# A nanobody against a Sel1 repeat protein from Cardiobacterium hominis

The surface this nanobody covers is built from several helices and the loops beside them. It mixes aromatic and aliphatic side chains with a scattering of charges, and it belongs to a Sel1 repeat protein from Cardiobacterium hominis, possibly just one domain of it.

Target sequence: MGLLYTYGKNGVPHDDKKALEWFKKAAAQNEAFAQYNIAIAYGLGKGVPRDFDKQREWLEKSAAQNFAPAEKMLKELDGISKAYGNK

Starting nanobody: QVQLVESGGGLVQAGGSLRLSCAASERTDDYIYMGWFRQAPGKEREFVAAINTYRGSTDYADSVKGRFTISRDNNKNTISLQMNSLKPEDTAVYYCAASLNGFSSSSEDEYRHWGQGTQVTVSS

Numbering runs sequentially along each chain, with no antibody scheme. Every structure and outcome here comes from a computer prediction, not an experiment.

All three of the nanobody's binding loops reach the target. In CDR1, Asp30 pairs with target Lys72, and Ile32 rests on target Phe33, Tyr36 and Phe67. In CDR2, Tyr54 lies against target Phe33 and Phe67, while Arg55 forms a salt bridge with target Glu31. In CDR3, Phe103 sits among target Ala19, Phe23, Asn37, Ala41 and Lys46.

Each design alters the nanobody and is compared with the baseline, the best design up to that point.

## 1. Positions 55, 103 and 104

Arg55→Lys/Phe103→Leu/Ser104→Arg comes out far behind in the prediction. The variant has no reliable pose, so only the old contacts can guide us. Lysine keeps the charge that paired with target Glu31, but leucine removes the ring lodged beside target Phe23, and arginine brings bulk and charge where Ser104 touched target His14. Any of these could be responsible.

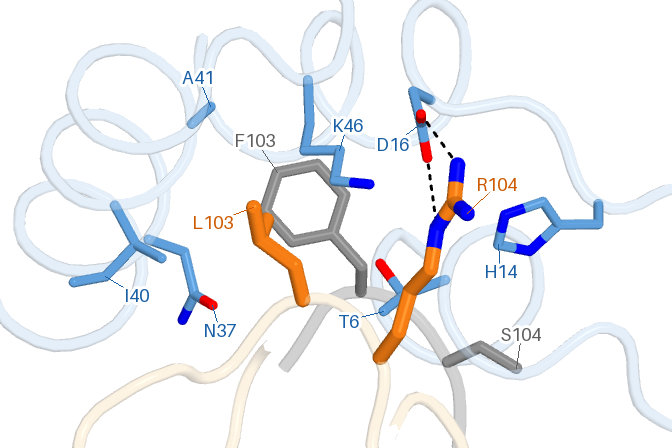
Phe103→Leu and Ser104→Arg near target His14, Asn37 and Lys46, with old side chains gray, new ones orange and target residues blue. Each close-up shows one of several predicted models, with close polar atoms joined by dashes; some don't hold up in repeat predictions, and the text doesn't count them.

## 2. Positions 29, 54 and 103

Asp29→Leu/Tyr54→Leu/Phe103→Tyr is far inferior by the score, and again cannot be placed with confidence. Asp29 only grazed target Pro69, whereas the other two residues were well engaged. Leu54 offers no ring to target Phe33 and Phe67, and Tyr103 adds a hydroxyl to a largely nonpolar site. Either is a plausible cost, but their effects cannot be separated.

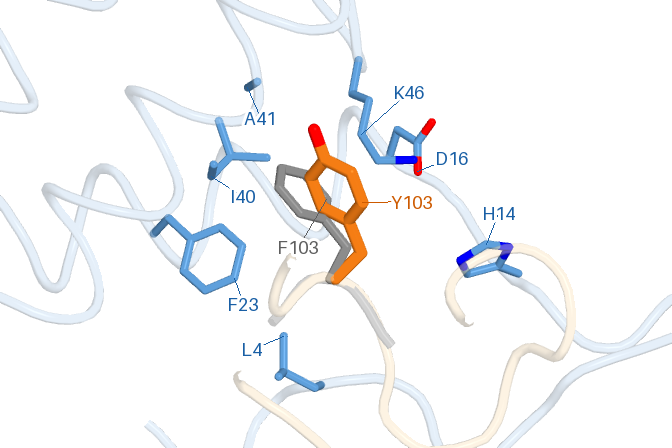
Phe103→Tyr, laid onto the earlier design's pose, near target Phe23, Ala41 and Lys46.

## 3. Position 105

With Ser105→Arg, the design falls behind in the prediction. This CDR3 serine only brushed target Tyr5 and Thr6, yet replacing it leaves the pose uncertain. A long, charged side chain may be hard to fit so close to the target.

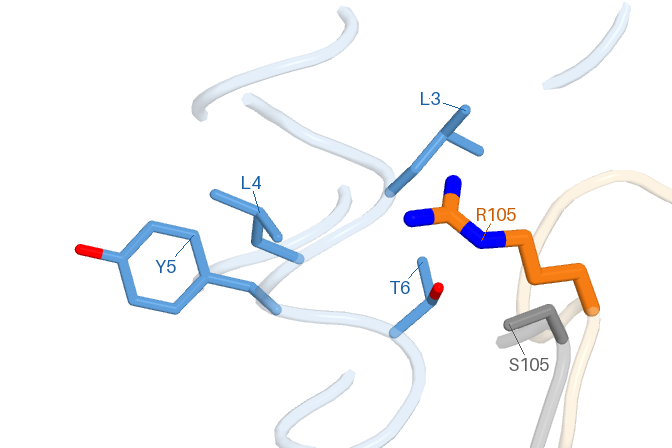
Ser105→Arg near target Leu3, Leu4, Tyr5 and Thr6.

## 4. Positions 32, 101 and 103

Ile32→Ser/Asn101→Leu/Phe103→Leu ends up far behind in the prediction, with no dependable pose. Serine strips away the hydrocarbon that met target Phe33, Tyr36 and Phe67, and Leu101 replaces a polar residue that skimmed target Asn37 and Ile40. Every design altering Phe103 has now fared badly, which suggests that its ring matters, although other changes have always come with it.

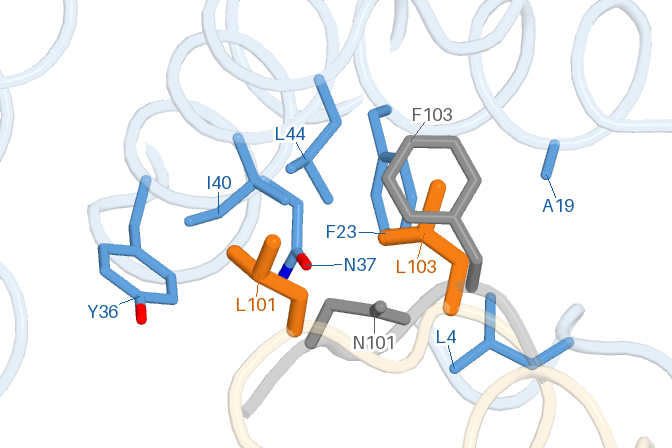
Phe103→Leu and Asn101→Leu, laid onto the earlier design's pose, near target Phe23, Asn37 and Ile40.

## 5. Position 52

Asn52→Gln comes out ahead in the prediction and becomes the baseline. Glutamine is the same amide on a chain one carbon longer, and it settles against target Phe33, which asparagine scarcely reached. Elsewhere, nanobody Phe47 meets target Asn10, Thr58 makes a backbone hydrogen bond to target Lys9, and Asp59 bonds to the backbone of Asn10. The gain may reflect the extra reach, this wider adjustment, or both.

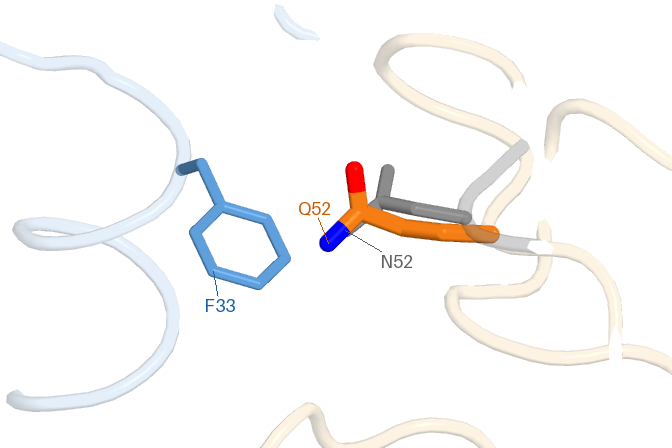
Asn52→Gln beside target Phe33.

## 6. Position 101

Asn101→Glu is level with the baseline by the score and is not kept. The asparagine lay against target Ile40; glutamate also reaches target Leu44 and forms a salt bridge with Lys46. Meanwhile, nanobody Phe47, Thr58 and Ser105 lose contacts with the target loop from Gly8 to Asn10. Those losses may offset the new ion pair.

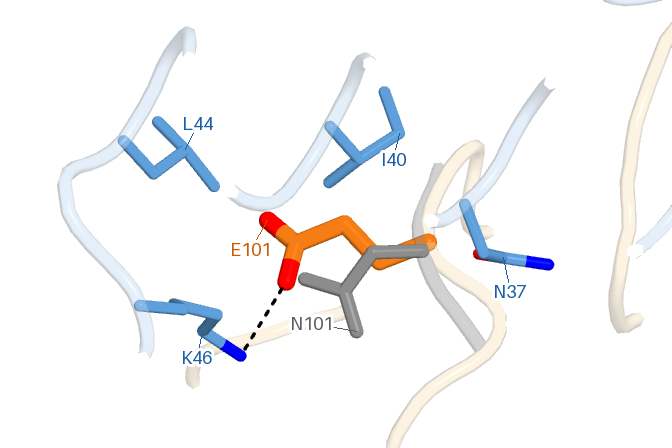
Asn101→Glu near target Ile40, Leu44 and Lys46.

## 7. Position 107

Ser107→Asp makes no real difference in the prediction, so the baseline stands. In that baseline, the CDR3 serine has no consistent partner, while the aspartate touches target His14. A light contact at the rim of an interface, where water competes for polar groups, may be worth little.

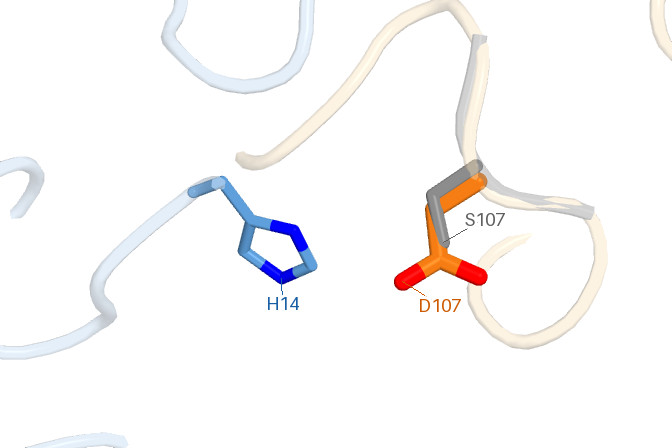
Ser107→Asp beside target His14.

## 8. Positions 26, 29 and 30

Glu26→Trp/Asp29→Lys/Asp30→Trp proves inferior by the score. Trp30 spreads over target Ala68, Pro69 and Lys72, where aspartate touched only the lysine. But Trp26 gives up a salt bridge to Lys72, and neither it nor Lys29 finds a lasting partner. Removing three acids from CDR1 and adding a base probably suits the positive Lys72 poorly, though no single change can be blamed.

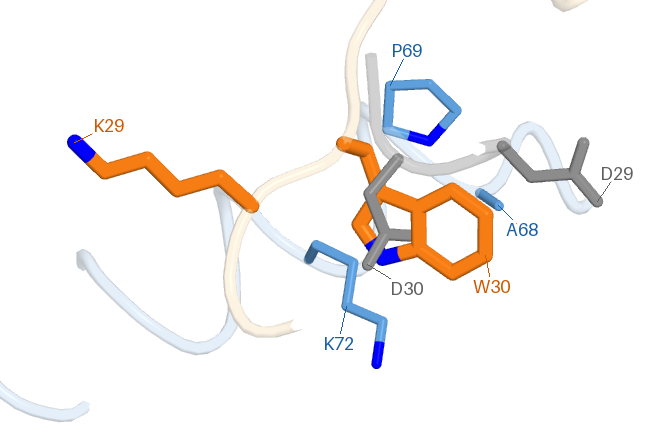
Asp30→Trp and Asp29→Lys near target Ala68, Pro69 and Lys72.

## 9. Position 30

Asp30→Tyr is superior by the score and is carried forward. Tyrosine keeps the contact with target Lys72 and adds one with Ala68. An aromatic ring can lie along a lysine's hydrocarbon stem and cover an alanine's methyl group, which may explain the gain. Nanobody Glu26 also remains to answer the lysine's charge.

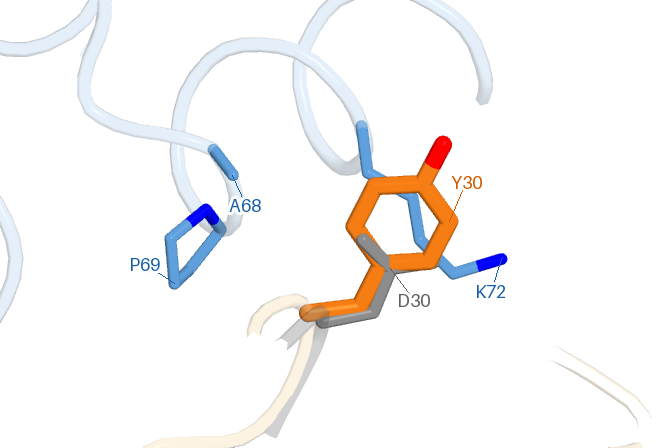
Asp30→Tyr near target Ala68, Pro69 and Lys72.

## 10. Position 32

Ile32→Phe ties with the baseline in the prediction and is set aside. The ring meets target Phe33, Tyr36 and Phe67, as isoleucine did, but misses Pro69. Nanobody Gln52 loses its contact with Phe33, and Asp59 and Ser105 lose theirs with target Asn10 and Gly8. The aromatic patch seems to accept either hydrophobic side chain.

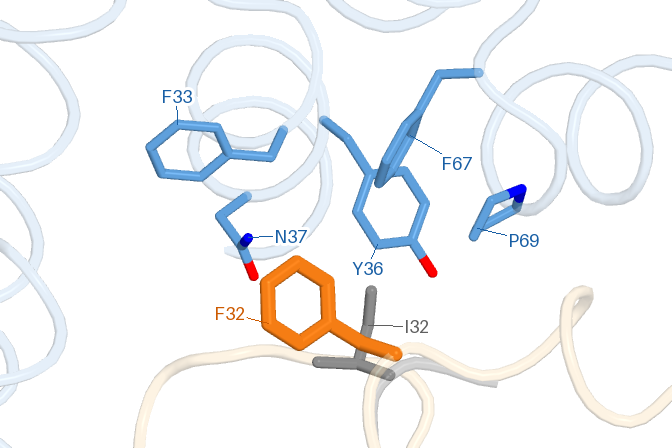
Ile32→Phe among target Phe33, Tyr36, Phe67 and Pro69.

## 11. Position 106

After Ser106→Tyr, the score is essentially unchanged, and so is the baseline. Serine hydrogen-bonded to target Asn10. Tyrosine lies along target Gly8, Lys9 and Asn10 and bonds to the backbone of Val12, while nanobody Ser104 picks up target His14. The added contacts do not explain the flat result, a reminder that covering more surface need not help.

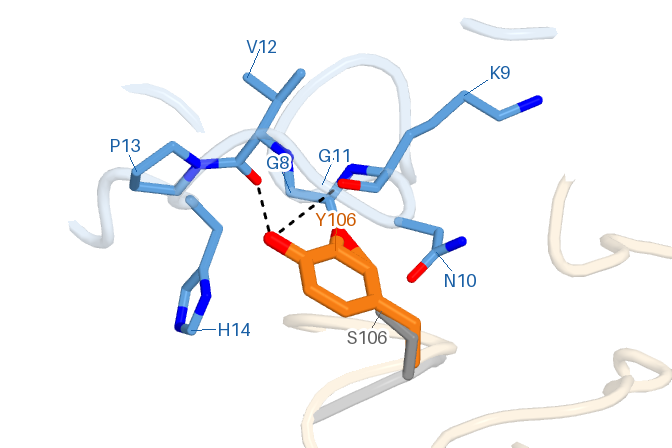
Ser106→Tyr beside the target stretch from Gly8 to His14.

## 12. Position 57

Ser57→Val comes out even in the prediction and is not adopted. Both side chains rest on target Tyr5, so making this CDR2 position nonpolar brings no new partner. In CDR3, Ser104 gains contacts with target Gly8 and His14 as Ser106 loses its hydrogen bond to target Asn10, apparently an even trade.

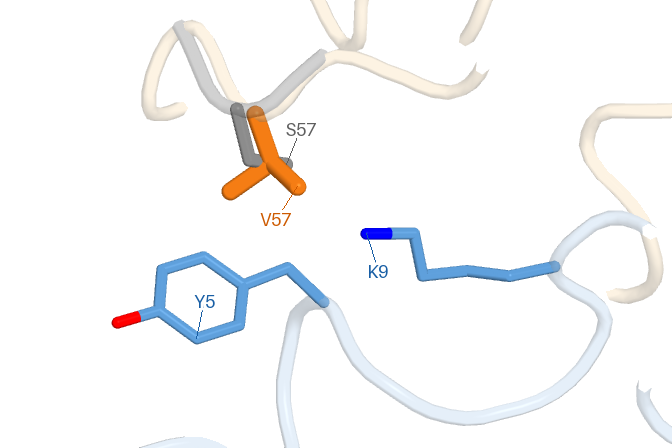
Ser57→Val near target Tyr5 and Lys9.

## 13. Positions 32, 100 and 101

Ile32→Phe/Leu100→Phe/Asn101→Glu pulls ahead in the prediction, and all three changes enter the baseline. Phe100 keeps the backbone hydrogen bond that leucine made to target Tyr36 and adds packing against target Ile40, Leu44 and Met73, nonpolar partners well suited to a ring. Phe32 and Glu101 repeat their earlier contacts, including the Glu101 salt bridge to target Lys46. Nanobody Gln52 leaves target Phe33, and Thr58 and Asp59 leave target Lys9.

Since Phe32 and Glu101 were each neutral alone, Phe100 is a tempting explanation. It is not tested alone, however, and the three may work together.

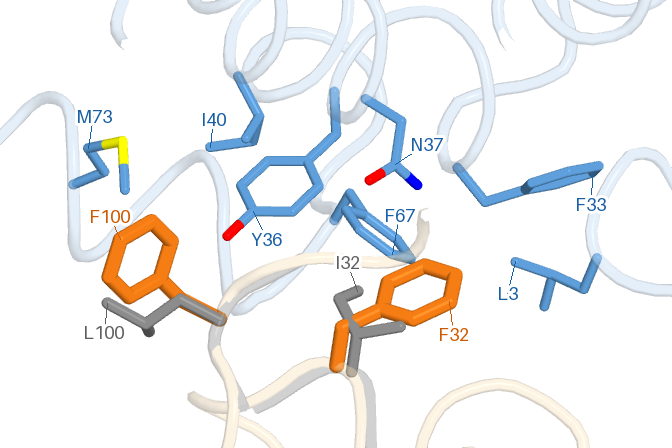
Ile32→Phe and Leu100→Phe near target Phe33, Tyr36, Ile40, Phe67 and Met73.

## 14. Positions 32, 54 and 101

Phe32→Tyr/Tyr54→Gln/Glu101→Pro is heavily inferior by the score, and no trustworthy pose emerges. The first two changes add polarity against target Phe33 and Phe67, with glutamine removing a ring altogether. Proline cannot pair with target Lys46, and it constrains the backbone between nanobody Phe100 and Gly102, which both hydrogen-bond to the target. The damage could come from any of these.

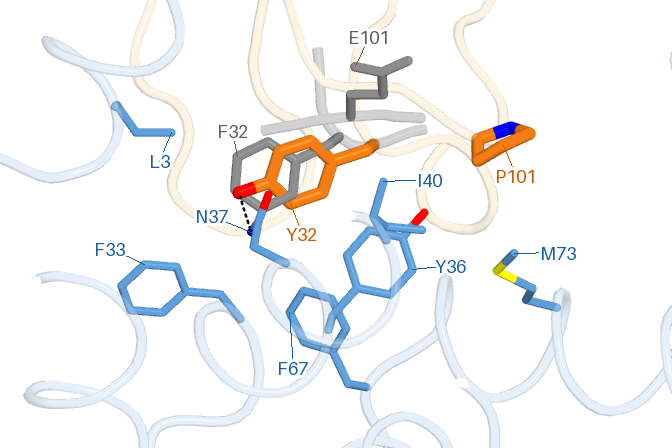
Phe32→Tyr and Glu101→Pro near target Phe33, Tyr36, Asn37, Ile40 and Phe67.

## 15. Positions 31, 104 and 106

Tyr31→Arg/Ser104→Trp/Ser106→Leu trails far behind in the prediction, its pose unresolved. Arginine puts a positive charge near target Lys72, which Tyr31 lightly touched. Tryptophan may crowd the spot where Ser104 met target Tyr7, and leucine lacks a hydroxyl to offer target Gly8, to whose backbone Ser106 bonded. Position 106 tolerated tyrosine earlier, so bulk there is an unlikely explanation on its own.

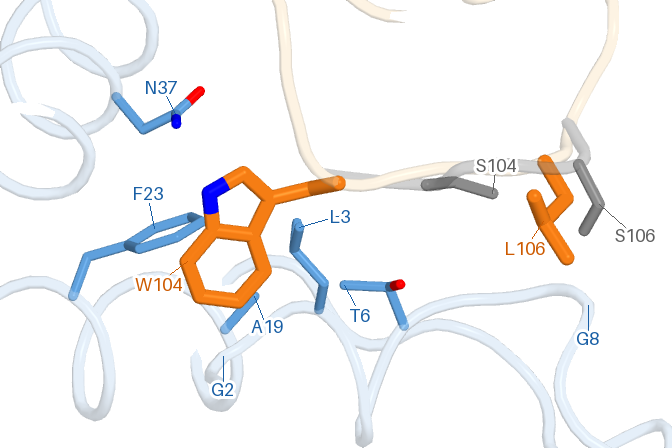
Ser104→Trp and Ser106→Leu, laid onto the earlier design's pose, near target Leu3, Thr6 and Gly8.

## 16. Position 101

Glu101→Leu is far inferior by the score. Leucine still rests on target Ile40 and Leu44, but the salt bridge to Lys46 is gone. That bridge may not be the whole story, because uncharged asparagine matched glutamate in design 6. A reading that fits both results is that this position prefers a polar tip next to the lysine.

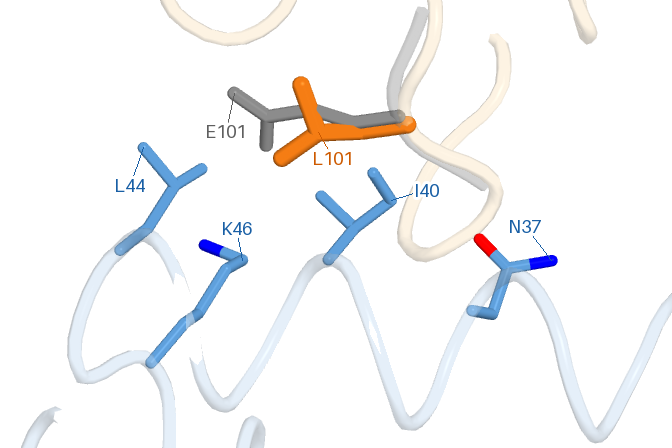
Glu101→Leu near target Ile40, Leu44 and Lys46.

## 17. Position 54

Tyr54→Phe neither leads nor trails in the prediction, and tyrosine stays. Both rings lie against target Phe33 and Phe67, so the hydroxyl appears dispensable. The leucine and glutamine tried here belonged to much poorer designs, which is consistent with a need for the ring but does not establish it.

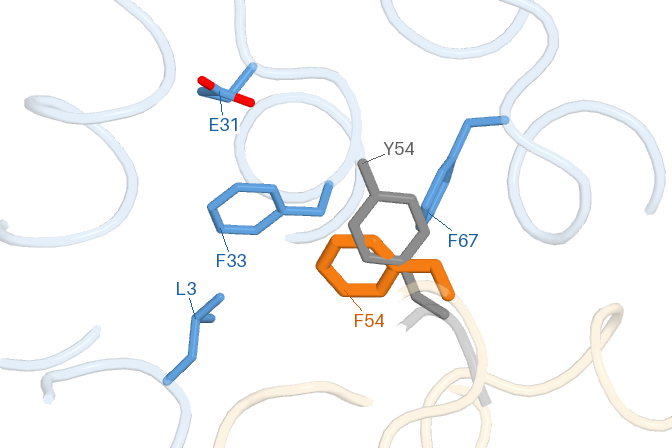
Tyr54→Phe near target Glu31, Phe33 and Phe67.

## 18. Position 30

Tyr30→Asp, a return to the starting residue, lands far behind in the prediction and is dropped. Aspartate still touches target Lys72 but no longer covers Ala68. This mirrors design 9 in a different background, strengthening the inference that a ring serves this spot better than a short acid.

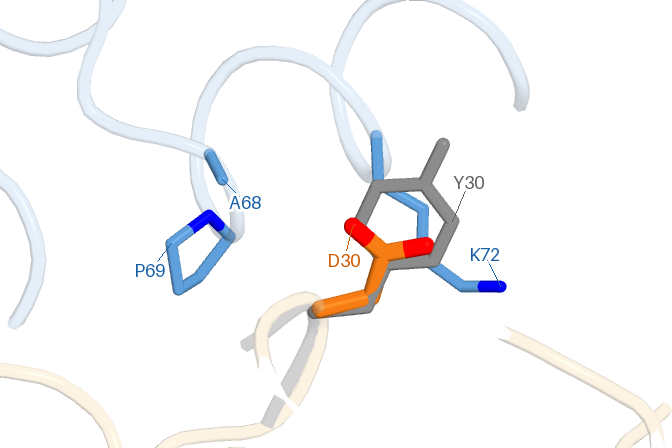
Tyr30→Asp near target Ala68, Pro69 and Lys72.

## The resulting nanobody

The best design overall is design 13, which differs from the start by Asp30→Tyr/Ile32→Phe/Asn52→Gln/Leu100→Phe/Asn101→Glu. It is far superior to the starting nanobody by the score, and its interface is predicted with confidence.

Final sequence: QVQLVESGGGLVQAGGSLRLSCAASERTDYYFYMGWFRQAPGKEREFVAAIQTYRGSTDYADSVKGRFTISRDNNKNTISLQMNSLKPEDTAVYYCAASFEGFSSSSEDEYRHWGQGTQVTVSS

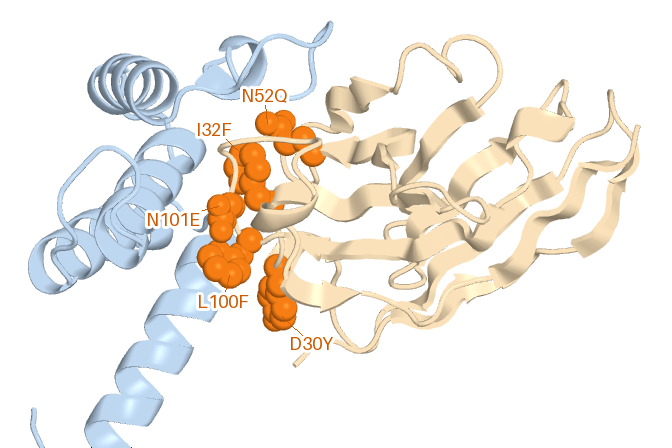
The final complex, with the target pale blue, the nanobody pale orange and side chains that differ from the start as orange spheres.

## What this target wants from a binder

The predictions favor rings over the target's nonpolar patches. Nanobody Tyr30, against target Ala68 and Lys72, has the clearest support. Target Phe33 and Phe67 accept Ile or Phe at position 32 and Tyr or Phe at 54. Phe100 covers target Ile40, Leu44 and Met73, and Phe103 fills the site around target Ala19, Phe23 and Ala41, though the evidence for both comes from combined changes.

Around these rings, the favored design keeps complementary charges: nanobody Glu26 with target Lys72, Arg55 with target Glu31, and Glu101 and Glu110 with target Lys46. The backbone at positions 100, 102 and 103 bonds to target Tyr36, Asn37 and Thr6, so that stretch probably needs to keep its shape. Glutamine is preferred to asparagine at 52, even though its contact with Phe33 does not persist.

The predictions argue against Asp at 30, Leu at 101 and Arg at 105. More tentatively, they discourage replacing Phe103, putting polar side chains against the aromatic patch, enlarging Ser104 and making CDR1 more positive. The changes tried singly at 57, 106 and 107 offer no predicted gain.